The target is a rhodanese-like domain-containing protein from Actinomycetota: MPSIFDSDDIEVSPEQTAKALTDGSAQVIDVREQYEWDAGRIEGTTHIELERLAANAATIDRDKPVIFHCRLGARSAMAAQAFRASGYDAYSMAGGIQLWDDQRRPLIPENGTVADH

The starting binder is a nanobody (VHH): QLQLVETGGGLVKPGGSLRLSCVVSGFTLKYDILAWVRQAPGKELEWVSSIVWGDGTAYYEDSVKGRFTISTDNAKNTLYLQMSSLKPEDTAVYYCARINVLLLRSVAGVDHWGQGTQVTVSS

Here is the predicted structure of the unmutated complex.
């Protein structure tokens, strides 16, 4: 099985997410709004706004872990739970992109920021 | 058992303001989407606004943007809708609701309803 995460814990850390992006072991999906993505994002992530996830579910590989993230983790935790109910190996990045940025992990573009709501 | 109880409806003149409240009881809200939905006389249900409980991200139907503000008070388990610049077409029964995260801008996503509170905007 290709899962590299403990399936009982829906949350993964920014560090685990960074490693998964680097080694290609998970698909990482930013579920934030367009204006949030435009302000700053994590390189290597795919942007699918939360309201479009269901319509785009077929584009998410069922045979590979998927890590959802949002600003603080709330939207992505709910998305991960909904996708687990549909049989996906789904996770949420704890603390969202805000924690990623607080840990001084890179954003793109170089001067990118985490937008407020 | 989840319960949603709306208050704050009433009669207001065009251009006026009103704040609706919805007290949530029967579970602890950690991650949930709460919403306001309305039904004008003779019209279908219309999604108005949603908010992510816990992080405050809010979503609005286009016709209310800039006039309505959705918010929560977690200590009181209460959802609010602050309505300003009210128009006669805002006249409706307003419902507090819980809404599915994947359908958070749609009445189709509602899985639990309050009883509703009447808002009437009239001279």
């Amino acid at each position: 099985m290709p899962s590299i995460f403990d399936s009982d814990d829906i949350e993964v850390s920014p560090e685990q997410t960074a490693k998964a992006l680097t080694d290609g072991s998970a698909q990482v999906i930013d579920v934030r709004e367009q204006y949030e993505w435009d302000a700053g994002r994590i390189e290597g992530t795919t942007h699918i706004e939360l309201e479009r996830l269901a319509a785009n579910a077929a584009t998410i590989d069922r045979d590979k872990p998927v890590i959802f993230h949002c600003r603080l983790g709330a939207r992505s935790a709910m998305a991960a739970q909904a996708f687990r109910a549909s049989g996906y190996d789904a996770y949420s990045m704890a603390g969202g992109i805000q924690l990623w940025d607080d840990q001084r992990r890179p954003l793109i573009p170089e001067n990118g920021t985490v937008a407020d709501h | 058992q989840l319960q949603l109880v709306e208050t704050g409806g009433g009669l207001v003149k065009p251009g006026g303001s009103l704040r609706l409240s919805c007290v949530v009881s029967g579970f602890t809200l950690k991650y949930d989407i709460l919403a306001w939905v309305r039904q004008a006389p003779g019209k279908e249900l219309e999604w108005v606004s949603s908010i992510v409980w816990g992080d405050g991200t809010a979503y609005y139907e286009d016709s209310v943007k800039g006039r309505f503000t959705i918010s929560t008070d977690n200590a009181k388990n209460t959802l609010y809708l602050q309505m300003s610049s009210l128009k006669p077409e805002d006249t409706a029964v307003y419902y507090c609701a819980r809404i599915n995260v994947l359908l958070l801008r749609s009445v189709a996503g509602v899985d639990h309803w309050g009883q509703g509170t009447q808002v009437t905007v009239s001279s």

The site is largely helical. Target residues L50, L53, A54, A74, A77, M78, A82 and F83 form a nonpolar surface, accompanied by the charged or polar E33, E51, R75 and H117. The nanobody meets this site with all three of its binding loops, CDR1, CDR2 and CDR3. Numbering is sequential along each chain and follows no antibody scheme.

All structures and effects described here are computed, and none has been measured. Each round tests a substitution against the template, meaning the best design up to that point.

## Round 1: V101F

Binder V101, in CDR3, rests against target L50 and M78. With phenylalanine here, predicted affinity is essentially unchanged. The ring keeps both contacts and reaches target A82, but binder L102 loses target A82 and F83, and binder L104 loses target L50. These changes may offset one another, and the template keeps valine.

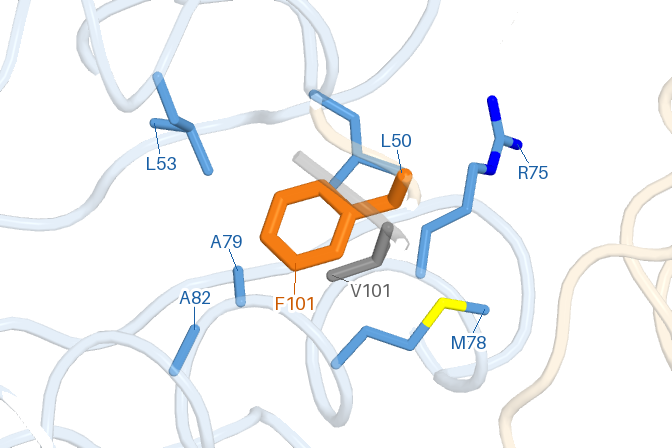
V101F near target L50, M78 and A82, with the old side chain in gray, the new one in orange and target residues in blue. The close-ups each come from a single predicted structure, whose polar contacts are dashed; the text counts only contacts that most of the models share.

## Round 2: D55F

In CDR2, binder D55 touches target A74, forms a salt bridge with R75 and makes a backbone hydrogen bond to H117. Predicted affinity falls sharply with phenylalanine, and the variant cannot be placed reliably on the target. A bulky, uncharged ring is probably a poor replacement for a carboxylate paired with arginine.

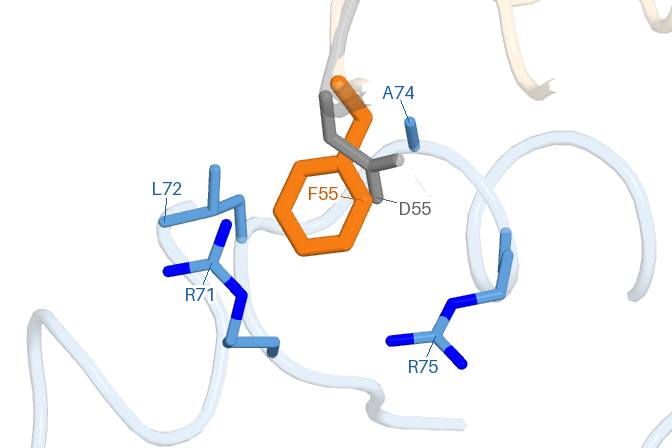
D55F laid onto the template's pose, beside target R71, A74 and R75.

## Round 3: Y31F

Binder Y31, in CDR1, lies across target A74, A77 and M78. Removing its hydroxyl has no appreciable predicted effect. Phenylalanine covers the same residues, suggesting that the ring supplies the useful packing. The template retains tyrosine.

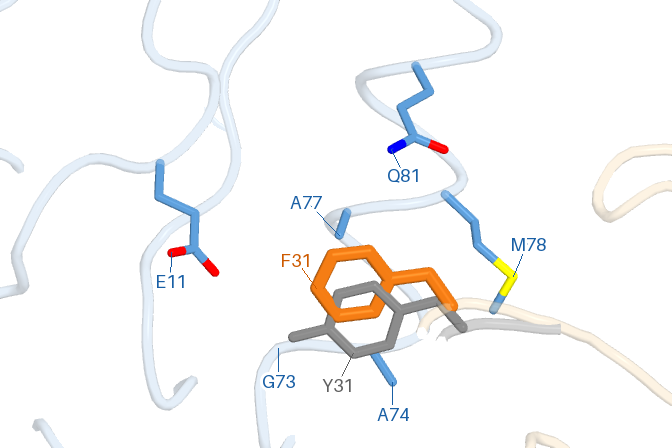
Y31F beside target A74, A77 and M78.

## Round 4: R105Y

Binder R105, in CDR3, lies against target E51 and forms a salt bridge with it. Tyrosine brings a large predicted loss and leaves the binding orientation uncertain. A flexible, positively charged side chain likely suits this acidic neighbor better than a rigid, neutral ring.

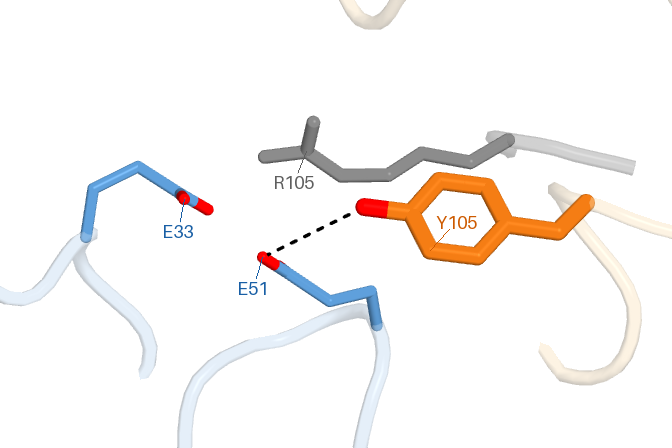
R105Y with target E33 and E51.

## Round 5: L104R

Binder L104, in CDR3, makes a nonpolar contact with target L50. Arginine is expected to reduce affinity greatly, and no dependable model of the complex emerges. Although acidic target residues are nearby, placing a charge against leucine may cost more than they can repay.

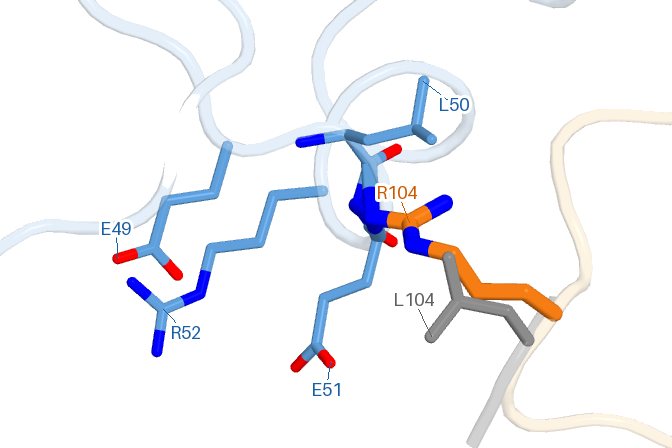
L104R with target E49, L50, E51 and R52.

## Round 6: L29S

Binder L29, in CDR1, has no consistent contact with the target. On changing it to serine, predicted affinity decreases steeply, and the nanobody's placement becomes unreliable. Interface contacts do not explain this result. Leucine may support the loop from within, a role that small, polar serine would fill poorly.

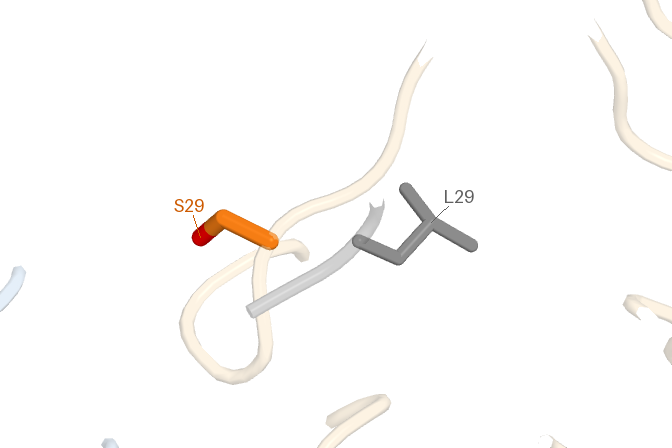
L29S laid onto the template's pose, with no target residue close enough to draw.

## Round 7: D32Y

Binder D32, in CDR1, only grazes target M78. Predicted affinity rises with tyrosine, and D32Y enters the template. The new side chain is just as marginal a contact for target M78. Elsewhere, binder T57 gains packing and a hydrogen bond with target H117, while binder L102 loses target F83. The benefit may be indirect, perhaps from removing a charge near a nonpolar surface or adjusting the loops.

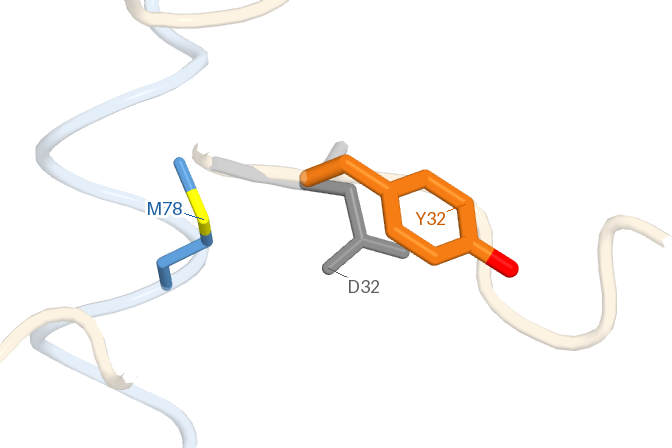
D32Y near target M78.

## Round 8: V101M

Methionine replaces binder V101, the CDR3 residue against target L50 and M78. The predicted effect is strongly negative. Methionine keeps those contacts and adds target A79, but binder T57 loses its interactions with target H117, and binder L102 loses target L53. Reaching toward A79 may shift the binder at the expense of its other contacts. Bulk alone is an unlikely cause, since the earlier template tolerates phenylalanine.

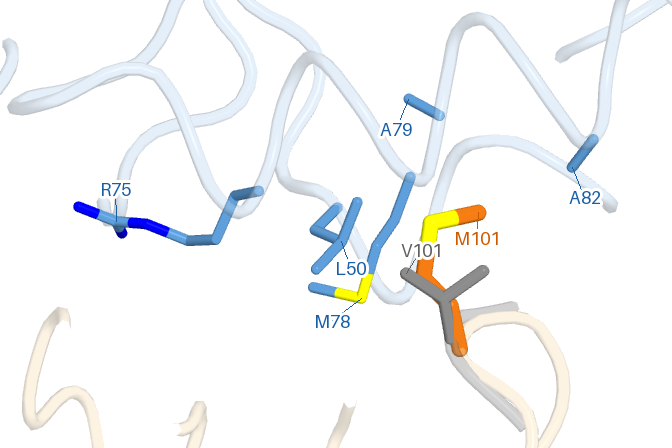
V101M among target L50, M78, A79 and A82.

## Round 9: Y31V

Valine takes the place of binder Y31, whose ring spans target A74, A77 and M78. Predicted affinity falls. Valine retains target A74 and M78 but misses A77; binder L102 also loses target L53, while binder L104 gains target E51. Together with the neutral Y31F result, this suggests that the patch favors the reach and broad face of an aromatic ring.

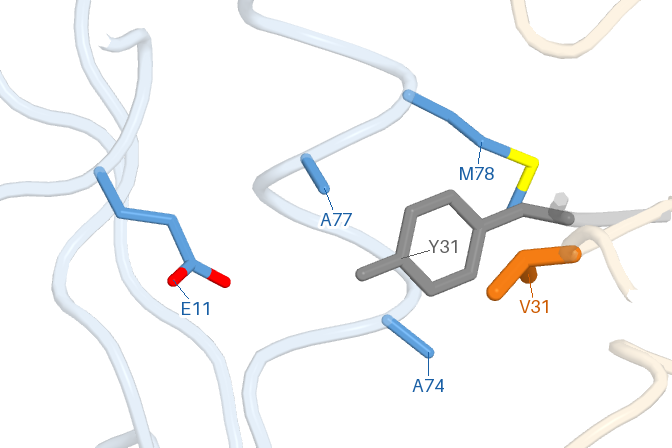
Y31V beside target A74, A77 and M78.

## Round 10: V52L

Binder V52, in CDR2, sits against target R75. Lengthening it to leucine produces a large predicted loss. Leucine touches both target R75 and M78, but binder D55 loses a backbone hydrogen bond to target R71, and binder Y59 and L102 lose packing with target E33 and L53, respectively. The larger side chain probably crowds a space that valine already fills.

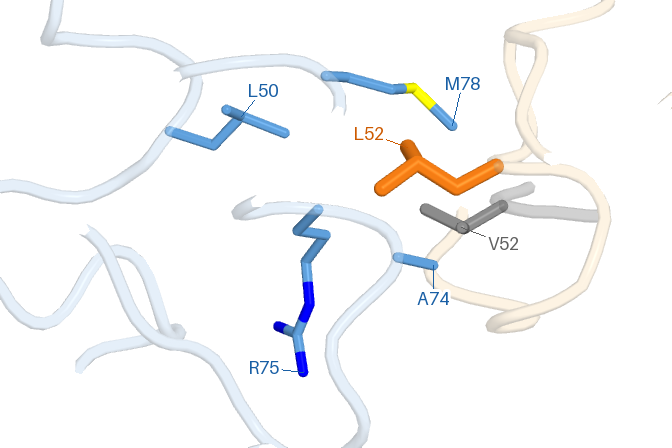
V52L with target L50, A74, R75 and M78.

## Round 11: L104I

Binder L104, which contacts target L50, is exchanged for its isomer isoleucine. Predicted affinity holds about level, and leucine stays in the template. Isoleucine only brushes target L50, and binder T57 loses its hydrogen bond to target H117. Set beside L104R, this suggests that nonpolar character matters more here than exact shape.

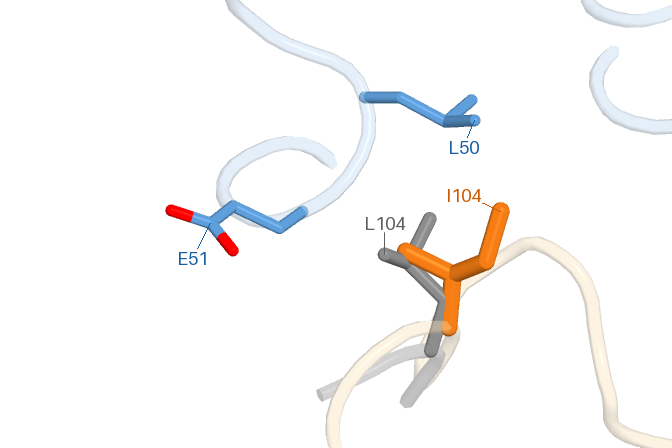
L104I beside target L50 and E51.

## Round 12: Y59R

Binder Y59, in CDR2, both leans on target E33 and hydrogen bonds to it. With arginine, predicted affinity decreases sharply. The complex is too uncertain for new contacts to be assigned. A positive charge might seem suited to glutamate, but it apparently cannot replace the tyrosine's ring and hydroxyl.

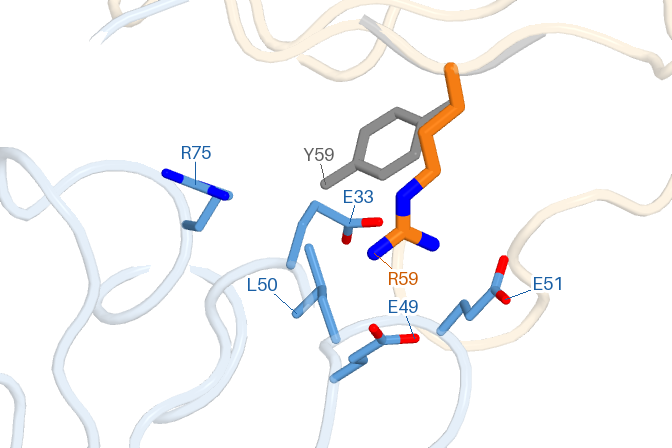
Y59R laid onto the template's pose, near target E33, E51 and R75.

## Round 13: N100H

Binder N100, in CDR3, makes no persistent target contact. Histidine is expected to enhance affinity, and the template becomes D32Y+N100H. The histidine itself only skims target A82. However, binder Y59 and L104 now both contact target E51, and binder L102 regains target F83, while binder R105 loses its salt bridge to target E51. Histidine may help by settling CDR3 into a shape that packs better.

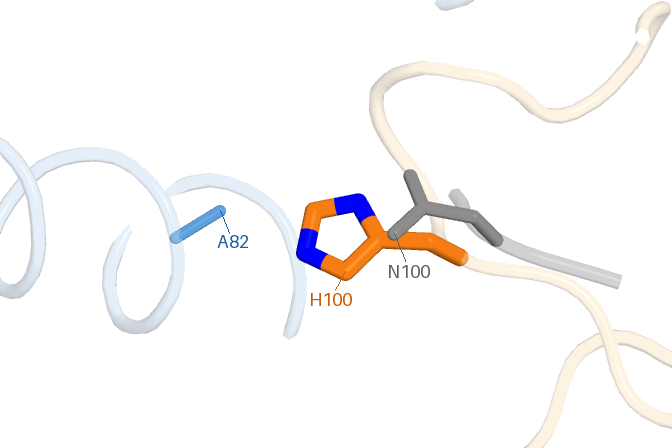
N100H near target A82.

## Round 14: Y59K

Binder Y59 now contacts target E33 and E51, with a hydrogen bond to the former. The predicted effect of lysine is negative. This is despite new salt bridges from lysine to both glutamates, and a restored one between binder R105 and target E51. Such ion pairs must compete with water and may be worth less than the aromatic packing they replace.

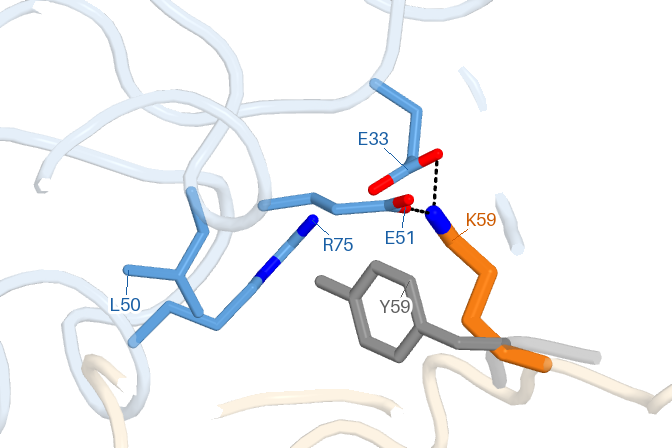
Y59K with target E33, L50, E51 and R75.

## Round 15: V101I

Isoleucine adds one carbon to binder V101, next to target L50 and M78. Predicted affinity decreases. The direct contacts persist, but binder Y59 and L104 lose their packing against target E51, while binder R105 recovers its salt bridge. As with methionine, the altered shape appears to disturb contacts elsewhere.

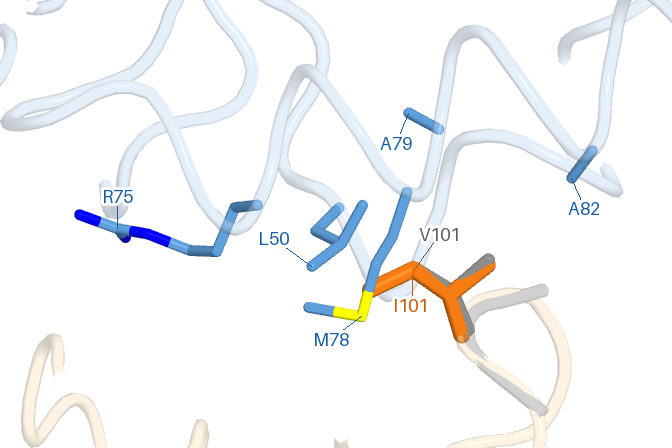
V101I among target L50, M78, A79 and A82.

## Round 16: Y59N

Asparagine replaces binder Y59, the CDR2 partner of target E33 and E51. The result is a predicted loss. Asparagine scarcely reaches target E33, although binder T57 picks up a contact there and binder R105 again pairs with target E51. A short polar side chain seems unable to supply the reach and surface of tyrosine.

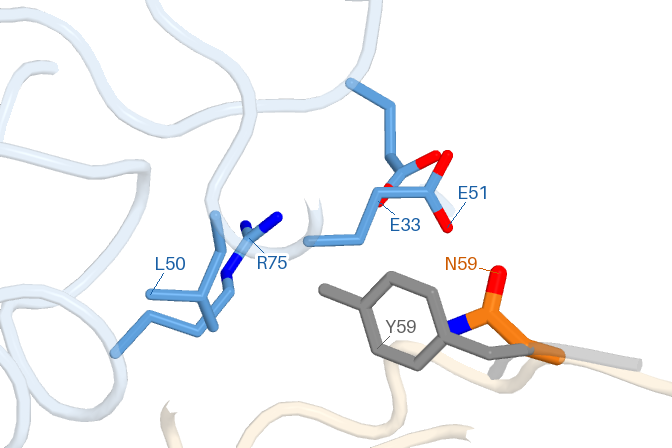
Y59N near target E33 and E51.

## Round 17: T57Q

Binder T57, in CDR2, touches target R75 and hydrogen bonds to it in the current template. Glutamine gives a predicted gain and is carried forward. It lies against target E33, R75 and H117, and trades the hydrogen bond to R75 for bonds to target Y35 and H117. Its greater length probably brings the amide within reach of these polar partners while preserving contact with the arginine.

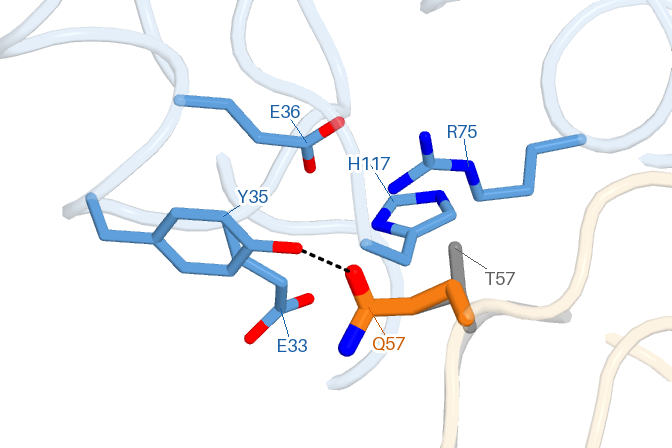
T57Q with target E33, Y35, R75 and H117.

## The resulting design

The best design overall is D32Y+T57Q+N100H, with a large predicted gain in affinity over the start and a confidently modelled interface.

Its sequence is: QLQLVETGGGLVKPGGSLRLSCVVSGFTLKYYILAWVRQAPGKELEWVSSIVWGDGQAYYEDSVKGRFTISTDNAKNTLYLQMSSLKPEDTAVYYCARIHVLLLRSVAGVDHWGQGTQVTVSS

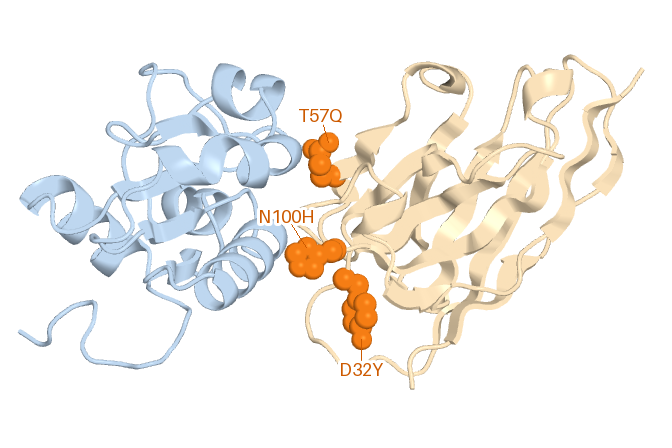
The final complex, with the target in pale blue, the binder in pale orange and the side chains of D32Y+T57Q+N100H as orange spheres.

## What the target wants from a binder

On the nonpolar surface, the predictions favor closely fitted hydrophobic side chains. An aromatic ring at binder position 31, either tyrosine or phenylalanine, covers target A74, A77 and M78. Binder I33 and V101 also meet target M78, binder V101 and L104 cover target L50, and binder L102 reaches target L53, A82 and F83. Isoleucine is tolerated at binder position 104. The roles of binder I33 and L102 are inferred from contacts alone, since neither is varied.

On the polar side, the predictions favor a compact binder V52 and an acidic D55 against target R75, with D55 also hydrogen bonding to target H117. The long amide of binder Q57 reaches target Y35 and H117, and binder Y59 combines a hydrogen bond to target E33 with packing on both E33 and E51. Binder R105 is preferred to tyrosine beside target E51, although the final model shows packing there without a salt bridge. At the margins, binder L29, Y32 and H100 are favored despite little or no direct contact, possibly because they shape the loops.

The predictions argue against leucine at binder position 52, methionine or isoleucine at 101, valine at 31, serine at 29, arginine at 104, and the aromatic replacements tried at 55 and 105. They also disfavor exchanging binder Y59 for a basic or short polar residue. An added contact or salt bridge is a poor guide on its own, because several variants gain one while losing existing packing, and their predicted affinity falls.